Q: The target is an HPF/RaiA family ribosome-associated protein from Mycoplasmoides.

Target sequence: MTNLNLQIRWKNMDKDVLAEEYFYNKITKLLDFNFVNVDEKFKAEITYYAKSNKYKSSLSFAIKGRPDVHAKSNEYSNLQHSINELVEKTLDQLRRIKTQFKNN

Starting binder: MSAAVRELVRRNPRFFRLYELIREAFRRGPAEGESYANQALQLFGDDEEWSRGIRAAVEELRRQ

Structure prediction before any mutation:
Amino acid sequence: MTNLNLQIRWKNMDKDVLAEEYFYNKITKLLDFNFVNVDEKFKAEITYYAKSNKYKSSLSFAIKGRPDVHAKSNEYSNLQHSINELVEKTLDQLRRIKTQFKNN
Amino acid sequence: MSAAVRELVRRNPRFFRLYELIREAFRRGPAEGESYANQALQLFGDDEEWSRGIRAAVEELRRQ
Repeated sequence: MTNLNLQIRWKNMDKDVLAEEYFYNKITKLLDFNFVNVDEKFKAEITYYAKSNKYKSSLSFAIKGRPDVHAKSNEYSNLQHSINELVEKTLDQLRRIKTQFKNN
Repeated sequence: MSAAVRELVRRNPRFFRLYELIREAFRRGPAEGESYANQALQLFGDDEEWSRGIRAAVEELRRQ
């Protein structure tokens, strides 16, 4: 049971405590990769676009021996969907990085 | 807290934070509690363990 250092910047919207807990729940799988350190700061941003009533999310963090990981979602009317796509994109990057380590 | 909720909190202490949020909503009123719980279930719909925990918490909190 590990607590991530997750910092969320809420842009053009108030902090949504439920969404924060959901984000936390979804990103714990990033720790399945041994080059992702639980002690790193995971920086997120959730942006609300009032004109289109859509959400976009992003995440960045450091990993061992490689440039920082950066990911972002497309815009979605459902914040859950934005966060899920973000996490899927992040996992895809980590899987590619894991393959690079194995090939060394 | 029900046994199901306690067990989930033991495995995932962060669930207690969500439980507290739902409990506070029910303290404001039954309609507020149900609305907040529905939002939580919509959000956590893809997590079977947490969805079960939320439903167990709601069942318990409805009786209060």

A: All structures and binding effects discussed here are computed, not measured.

Q: The first trial pairs R11H with L43N. Binder Arg11 grazes target Met1, while Leu43 rests against target Leu18, Tyr22 and Gln80, with a backbone hydrogen bond to Gln80. What happens?

A: The pair is predicted to impair binding, so the start remains the current lead. No reliable pose emerges. Small, polar asparagine may cover that largely hydrophobic patch poorly, though either substitution could be responsible.

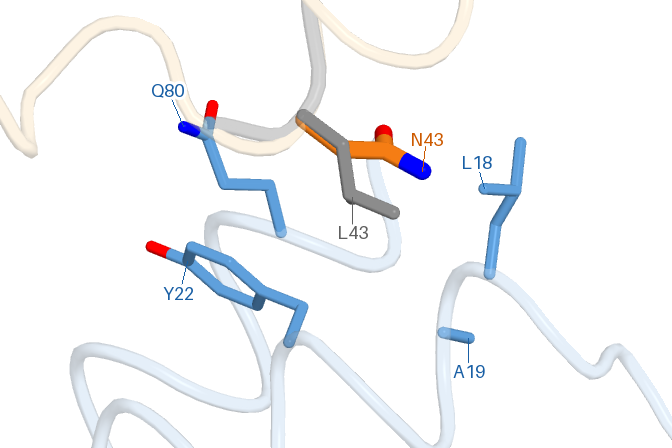
L43N laid onto the earlier pose, with the old side chain gray, the new one orange, and target Leu18, Ala19, Tyr22 and Gln80 blue. In every panel, a dashed line is a polar contact in that particular model; the description keeps to bonds found in a majority of the models.

Q: What about R10L with L43H? Binder Arg10 also just brushes target Met1.

A: This too is a poorer predicted binder and is dropped. Its placement is uncertain, and the loss of Leu43 is again a plausible but unproven cause.

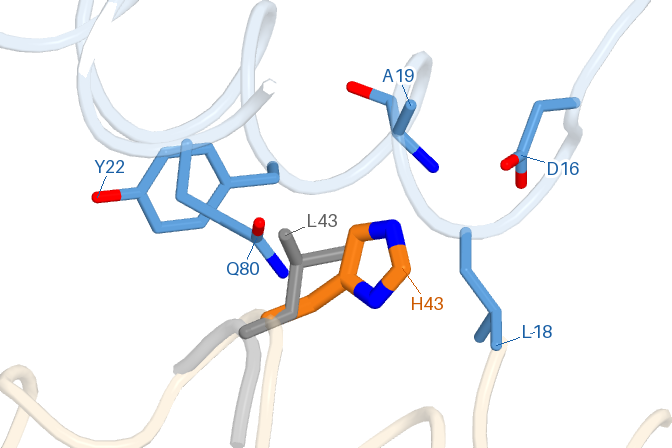
L43H near target Asp16, Leu18, Tyr22 and Gln80.

Q: And Q42R with F44W? On the binder's third helix, Gln42 makes a backbone hydrogen bond to target Gln80, and Phe44 lies against target Glu21, Tyr22 and Asn25.

A: Together they are predicted to improve binding, giving a new current lead. Arg42 only skims Gln80, while Trp44 meets Glu21 and Tyr22. Binder Leu21 and Gln39 now reach target Leu18, and Leu43 reaches target Ala19, although binder Asp46 loses its bonds to target Tyr22 and Lys26. The broader ring may seat the binder better, but the pair shares the credit.

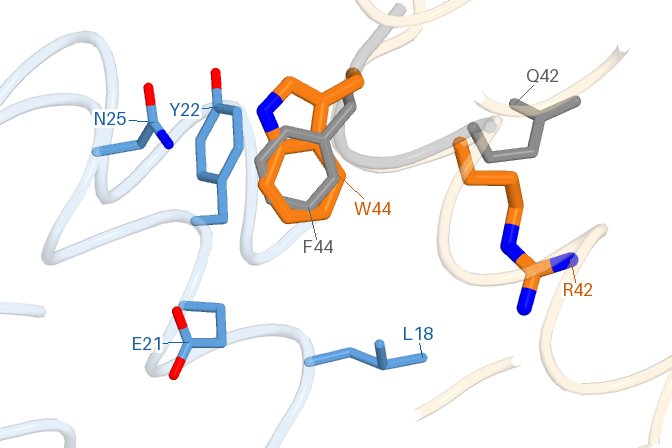
F44W and Q42R, with target Leu18, Glu21, Tyr22 and Asn25.

Q: Next come L43Y and W50F. Binder Leu43 covers target Leu18, Ala19 and Tyr22, and Trp50, on the fourth helix, leans on target Asn25.

A: The combination is predicted to be tolerated, with no clear change, and is not adopted. Tyr43 keeps that packing and hydrogen-bonds to target Asp16, while Phe50 hardly reaches Asn25. A gain and a loss may be cancelling.

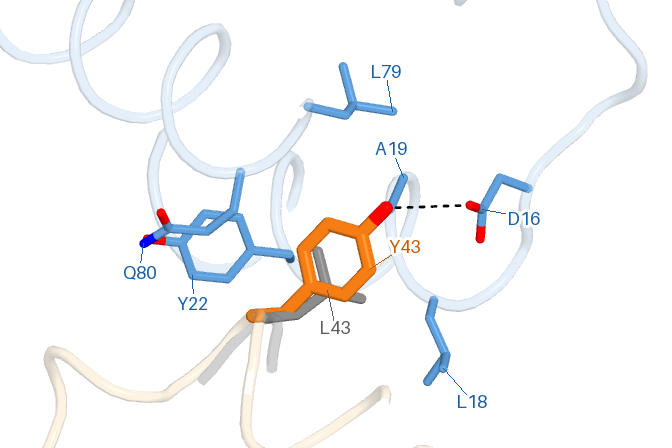
L43Y among target Asp16, Leu18, Ala19, Tyr22 and Gln80.

Q: How do P13W and R42T fare? Binder Pro13 lightly touches target Met1, as Arg42 does target Gln80.

A: They are predicted to be damaging, so the current lead stands. Trp13 packs against target Met1 and Asn3, and Thr42 still grazes Gln80, but binder Leu43 loses target Ala19 and Trp50 loses target Asn25. Extra contact with the target's possibly mobile terminus may not repay losses along its helix.

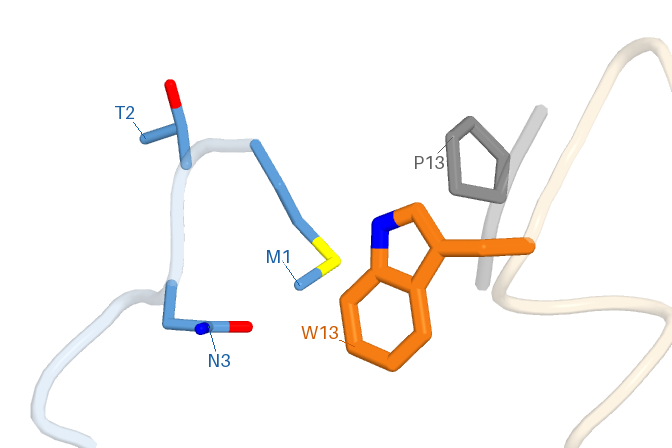
P13W beside target Met1, Thr2 and Asn3.

Q: What does R17Y do alone? Binder Arg17, on the second helix, makes only faint contact with target Glu21.

A: It is predicted to impair binding severely and is discarded. There is no dependable pose. Arginine's positive charge and flexibility may suit the acidic Glu21 more than their slight contact suggests.

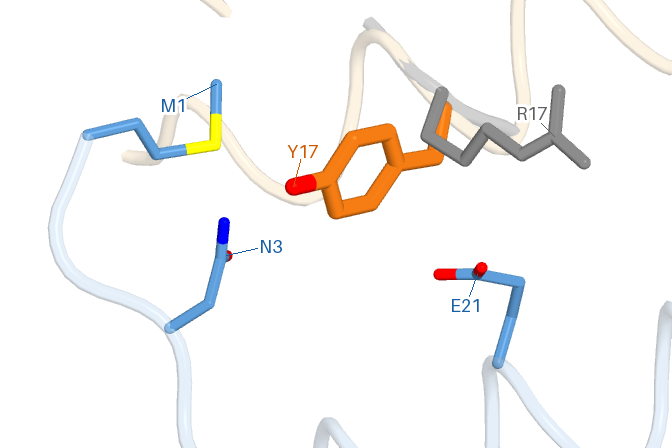
R17Y laid onto the earlier pose, near target Met1, Asn3 and Glu21.

Q: Suppose R17V comes with L21M, where binder Leu21 packs against target Val17 and Leu18?

A: The result is a poorer predicted binder, also set aside. Val17 of the binder touches target Glu21, and Met21 adds Glu21 to leucine's contacts, while binder Gln39 loses target Leu18. Packing may be no replacement for arginine's charge, though methionine could contribute.

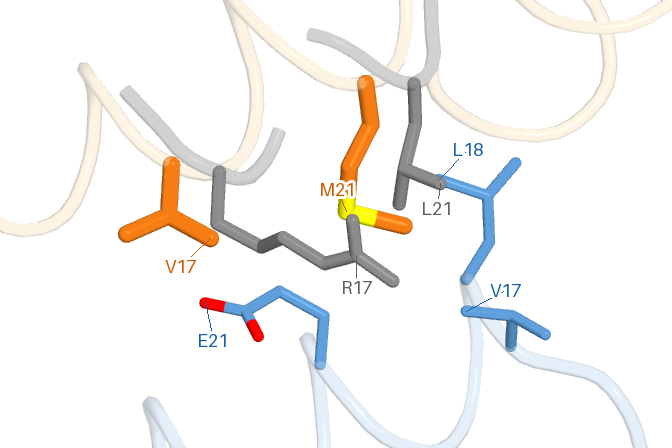
L21M and R17V facing target Val17, Leu18 and Glu21.

Q: And P13V with L21V, replacing the binder proline near target Met1 and that same leucine?

A: Binding is predicted to be impaired, and neither is kept. The complex cannot be placed with confidence. Valine is shorter than leucine and less favorable in helices, but its effect cannot be separated from the loss of proline.

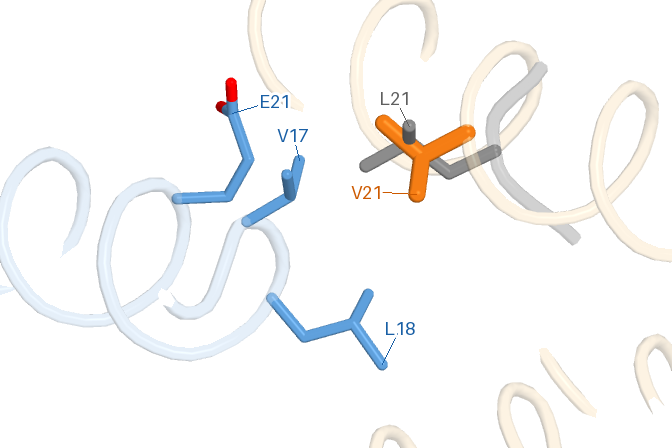
L21V opposite target Val17, Leu18 and Glu21.

Q: W44F restores the binder's original phenylalanine, where Trp44 contacts target Glu21 and Tyr22. What follows?

A: The reversal is predicted to be damaging, so Trp44 stays. No convincing pose is found. Because binder Arg42 is unchanged, this isolates a preference for tryptophan, perhaps for its larger surface.

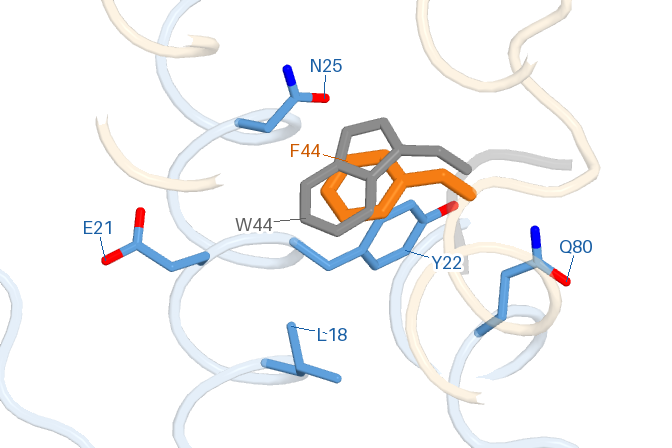
W44F with target Leu18, Glu21, Tyr22, Asn25 and Gln80.

Q: What about L43F alone, at the binder leucine covering target Leu18, Ala19 and Tyr22?

A: It is a much poorer predicted binder, lacking a trustworthy pose, and Leu43 remains. Bulk alone cannot explain this, since tyrosine is tolerated alongside W50F. A ring may fit awkwardly here, with tyrosine compensating through its hydrogen bond to target Asp16.

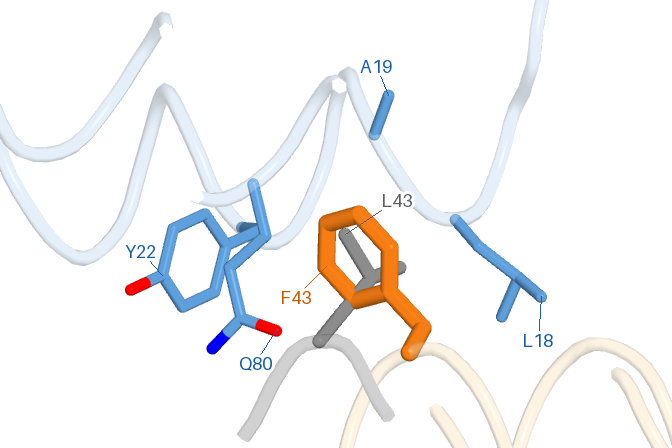
L43F amid target Leu18, Ala19, Tyr22 and Gln80.

Q: Next is R14M. Binder Arg14, on the second helix, touches target Met1 and Tyr24 and forms a salt bridge with target Glu21.

A: This substitution is predicted to be advantageous and joins the current lead. Met14 lies against target Tyr24, Asn25 and Thr28, and binder Gln39 gains a hydrogen bond to target Asp16. Nonpolar packing on the tyrosine ring and threonine methyl probably outweighs an exposed salt bridge.

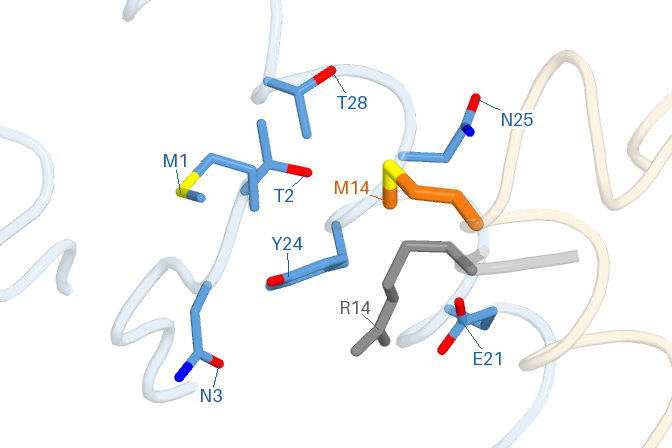
R14M with target Met1, Glu21, Tyr24, Asn25 and Thr28.

Q: How about L21K with A40S? Binder Leu21 now contacts target Val17, Leu18 and Glu21, and Ala40 brushes target Leu18.

A: The pair is predicted to be highly damaging and is dropped. No pose is reliable. Both substitutions bring polar groups to a hydrophobic patch, which probably costs more than lysine could gain from target Glu21.

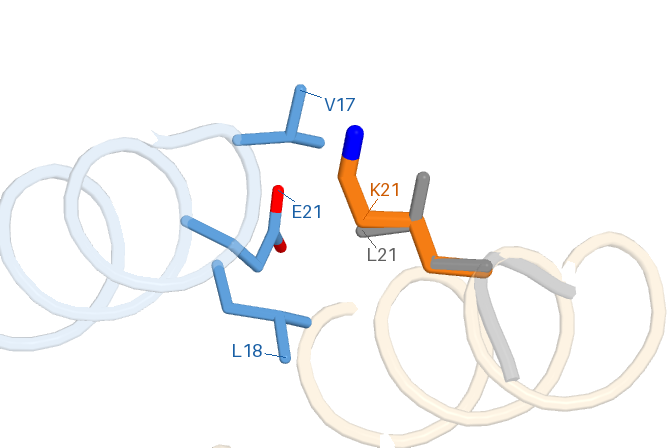
L21K laid onto the earlier pose, by target Val17, Leu18 and Glu21.

Q: And M14L with Y36A? Binder Met14 sits on target Tyr24, Asn25 and Thr28, and Tyr36 on target Leu18.

A: This is a better predicted binder and becomes the current lead. Leu14 keeps Tyr24 and Asn25, and Ala36 scarcely meets Leu18. Binder Leu43 and Trp50 regain target Ala19 and Asn25, respectively, lost with R14M, while Leu21 loses target Val17. Removing bulk may let the helices settle, but neither substitution is isolated.

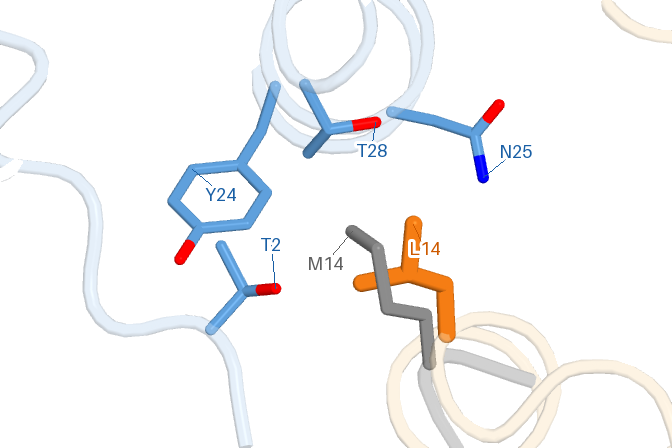
M14L near target Tyr24, Asn25 and Thr28.

Q: What does W50Y do, given that binder Trp50 rests on target Asn25?

A: It is predicted to improve binding and is carried forward. Tyr50 hydrogen-bonds to Asn25, binder Trp44 also reaches that residue, and binder Leu21 recovers target Val17. Tyrosine's hydroxyl, which phenylalanine lacks, probably suits the asparagine amide.

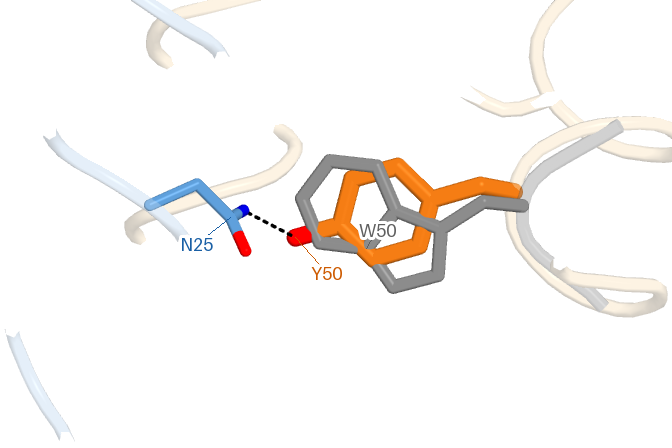
W50Y beside target Asn25.

Q: Consider L18I with D46N. Binder Leu18 grazes target Leu18 and Glu21, and binder Asp46, in a loop, hydrogen-bonds to target Gln80.

A: They are predicted to impair binding sharply, leaving the current lead unchanged. Ile18 still brushes target Leu18, and Asn46 keeps the hydrogen bond, so these contacts explain little. Elsewhere, despite some new contacts, binder Leu14 loses target Tyr24 and Thr28, and Arg17 loses Tyr24. The second helix may have shifted, or aspartate's charge may matter.

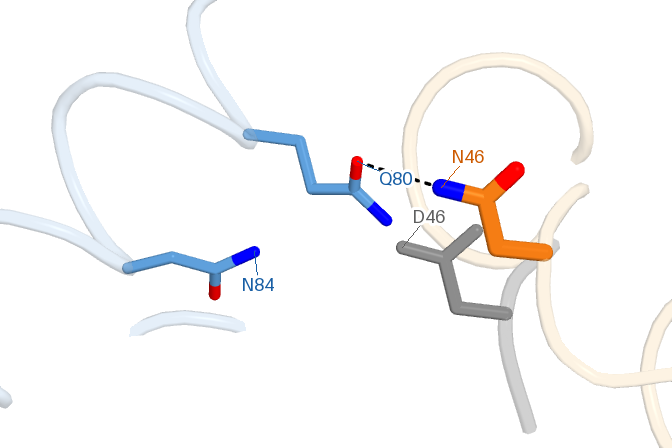
D46N near target Gln80 and Asn84.

Q: And Y50A, at the binder tyrosine that hydrogen-bonds to target Asn25?

A: A far poorer predicted binder results, so Tyr50 stays. Its pose is unresolved. Alanine offers neither ring nor hydroxyl and probably cannot reach Asn25.

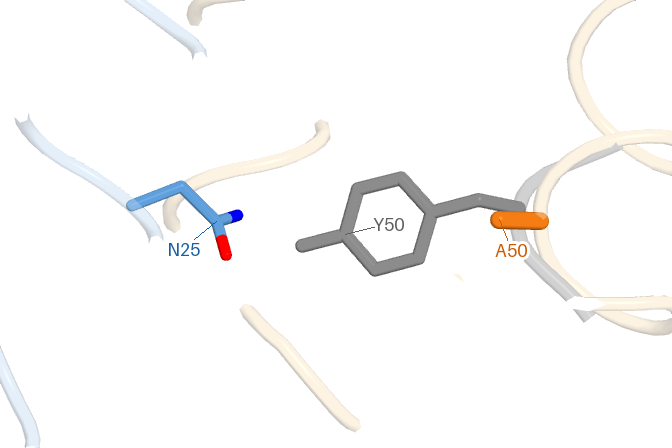
Y50A laid onto the earlier pose, opposite target Asn25.

Q: Which design is best overall?

A: The one carrying R14L, Y36A, Q42R, F44W and W50Y. It is a far better predicted binder than the start, with a confidently modelled interface.

Final binder: MSAAVRELVRRNPLFFRLYELIREAFRRGPAEGESAANQALRLWGDDEEYSRGIRAAVEELRRQ

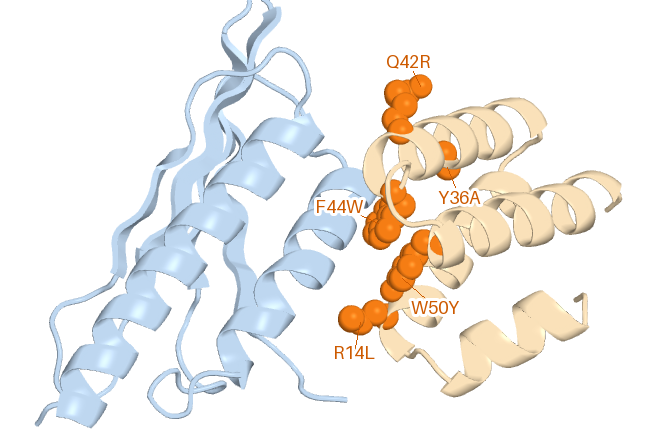
The final complex, with the target pale blue, the binder pale orange and side chains that differ from the start as orange spheres.

Q: What does this target want from a binder?

A: The predictions favor hydrophobic cover along the target helix from Val17 to Thr28. Binder Leu43 sits on target Leu18, Ala19 and Tyr22, Trp44 on Glu21, Tyr22 and Asn25, and Leu21 on Val17 and Glu21. Binder position 14 favors leucine or methionine against target Tyr24 and Thr28.

Polar partners surround this core. Binder Arg17 forms a salt bridge with target Glu21, and Tyr50 hydrogen-bonds to target Asn25. Binder Gln39 bonds to target Asp16, while Asp46 and the Leu43 backbone bond to target Gln80.

On the binder, the predictions argue against phenylalanine at 43 or 44, tyrosine at 17 and alanine at 50. Less certainly, because the evidence comes from paired substitutions, they discourage asparagine or histidine at 43, replacing Leu21 or Asp46, and adding bulk toward the target's N-terminus.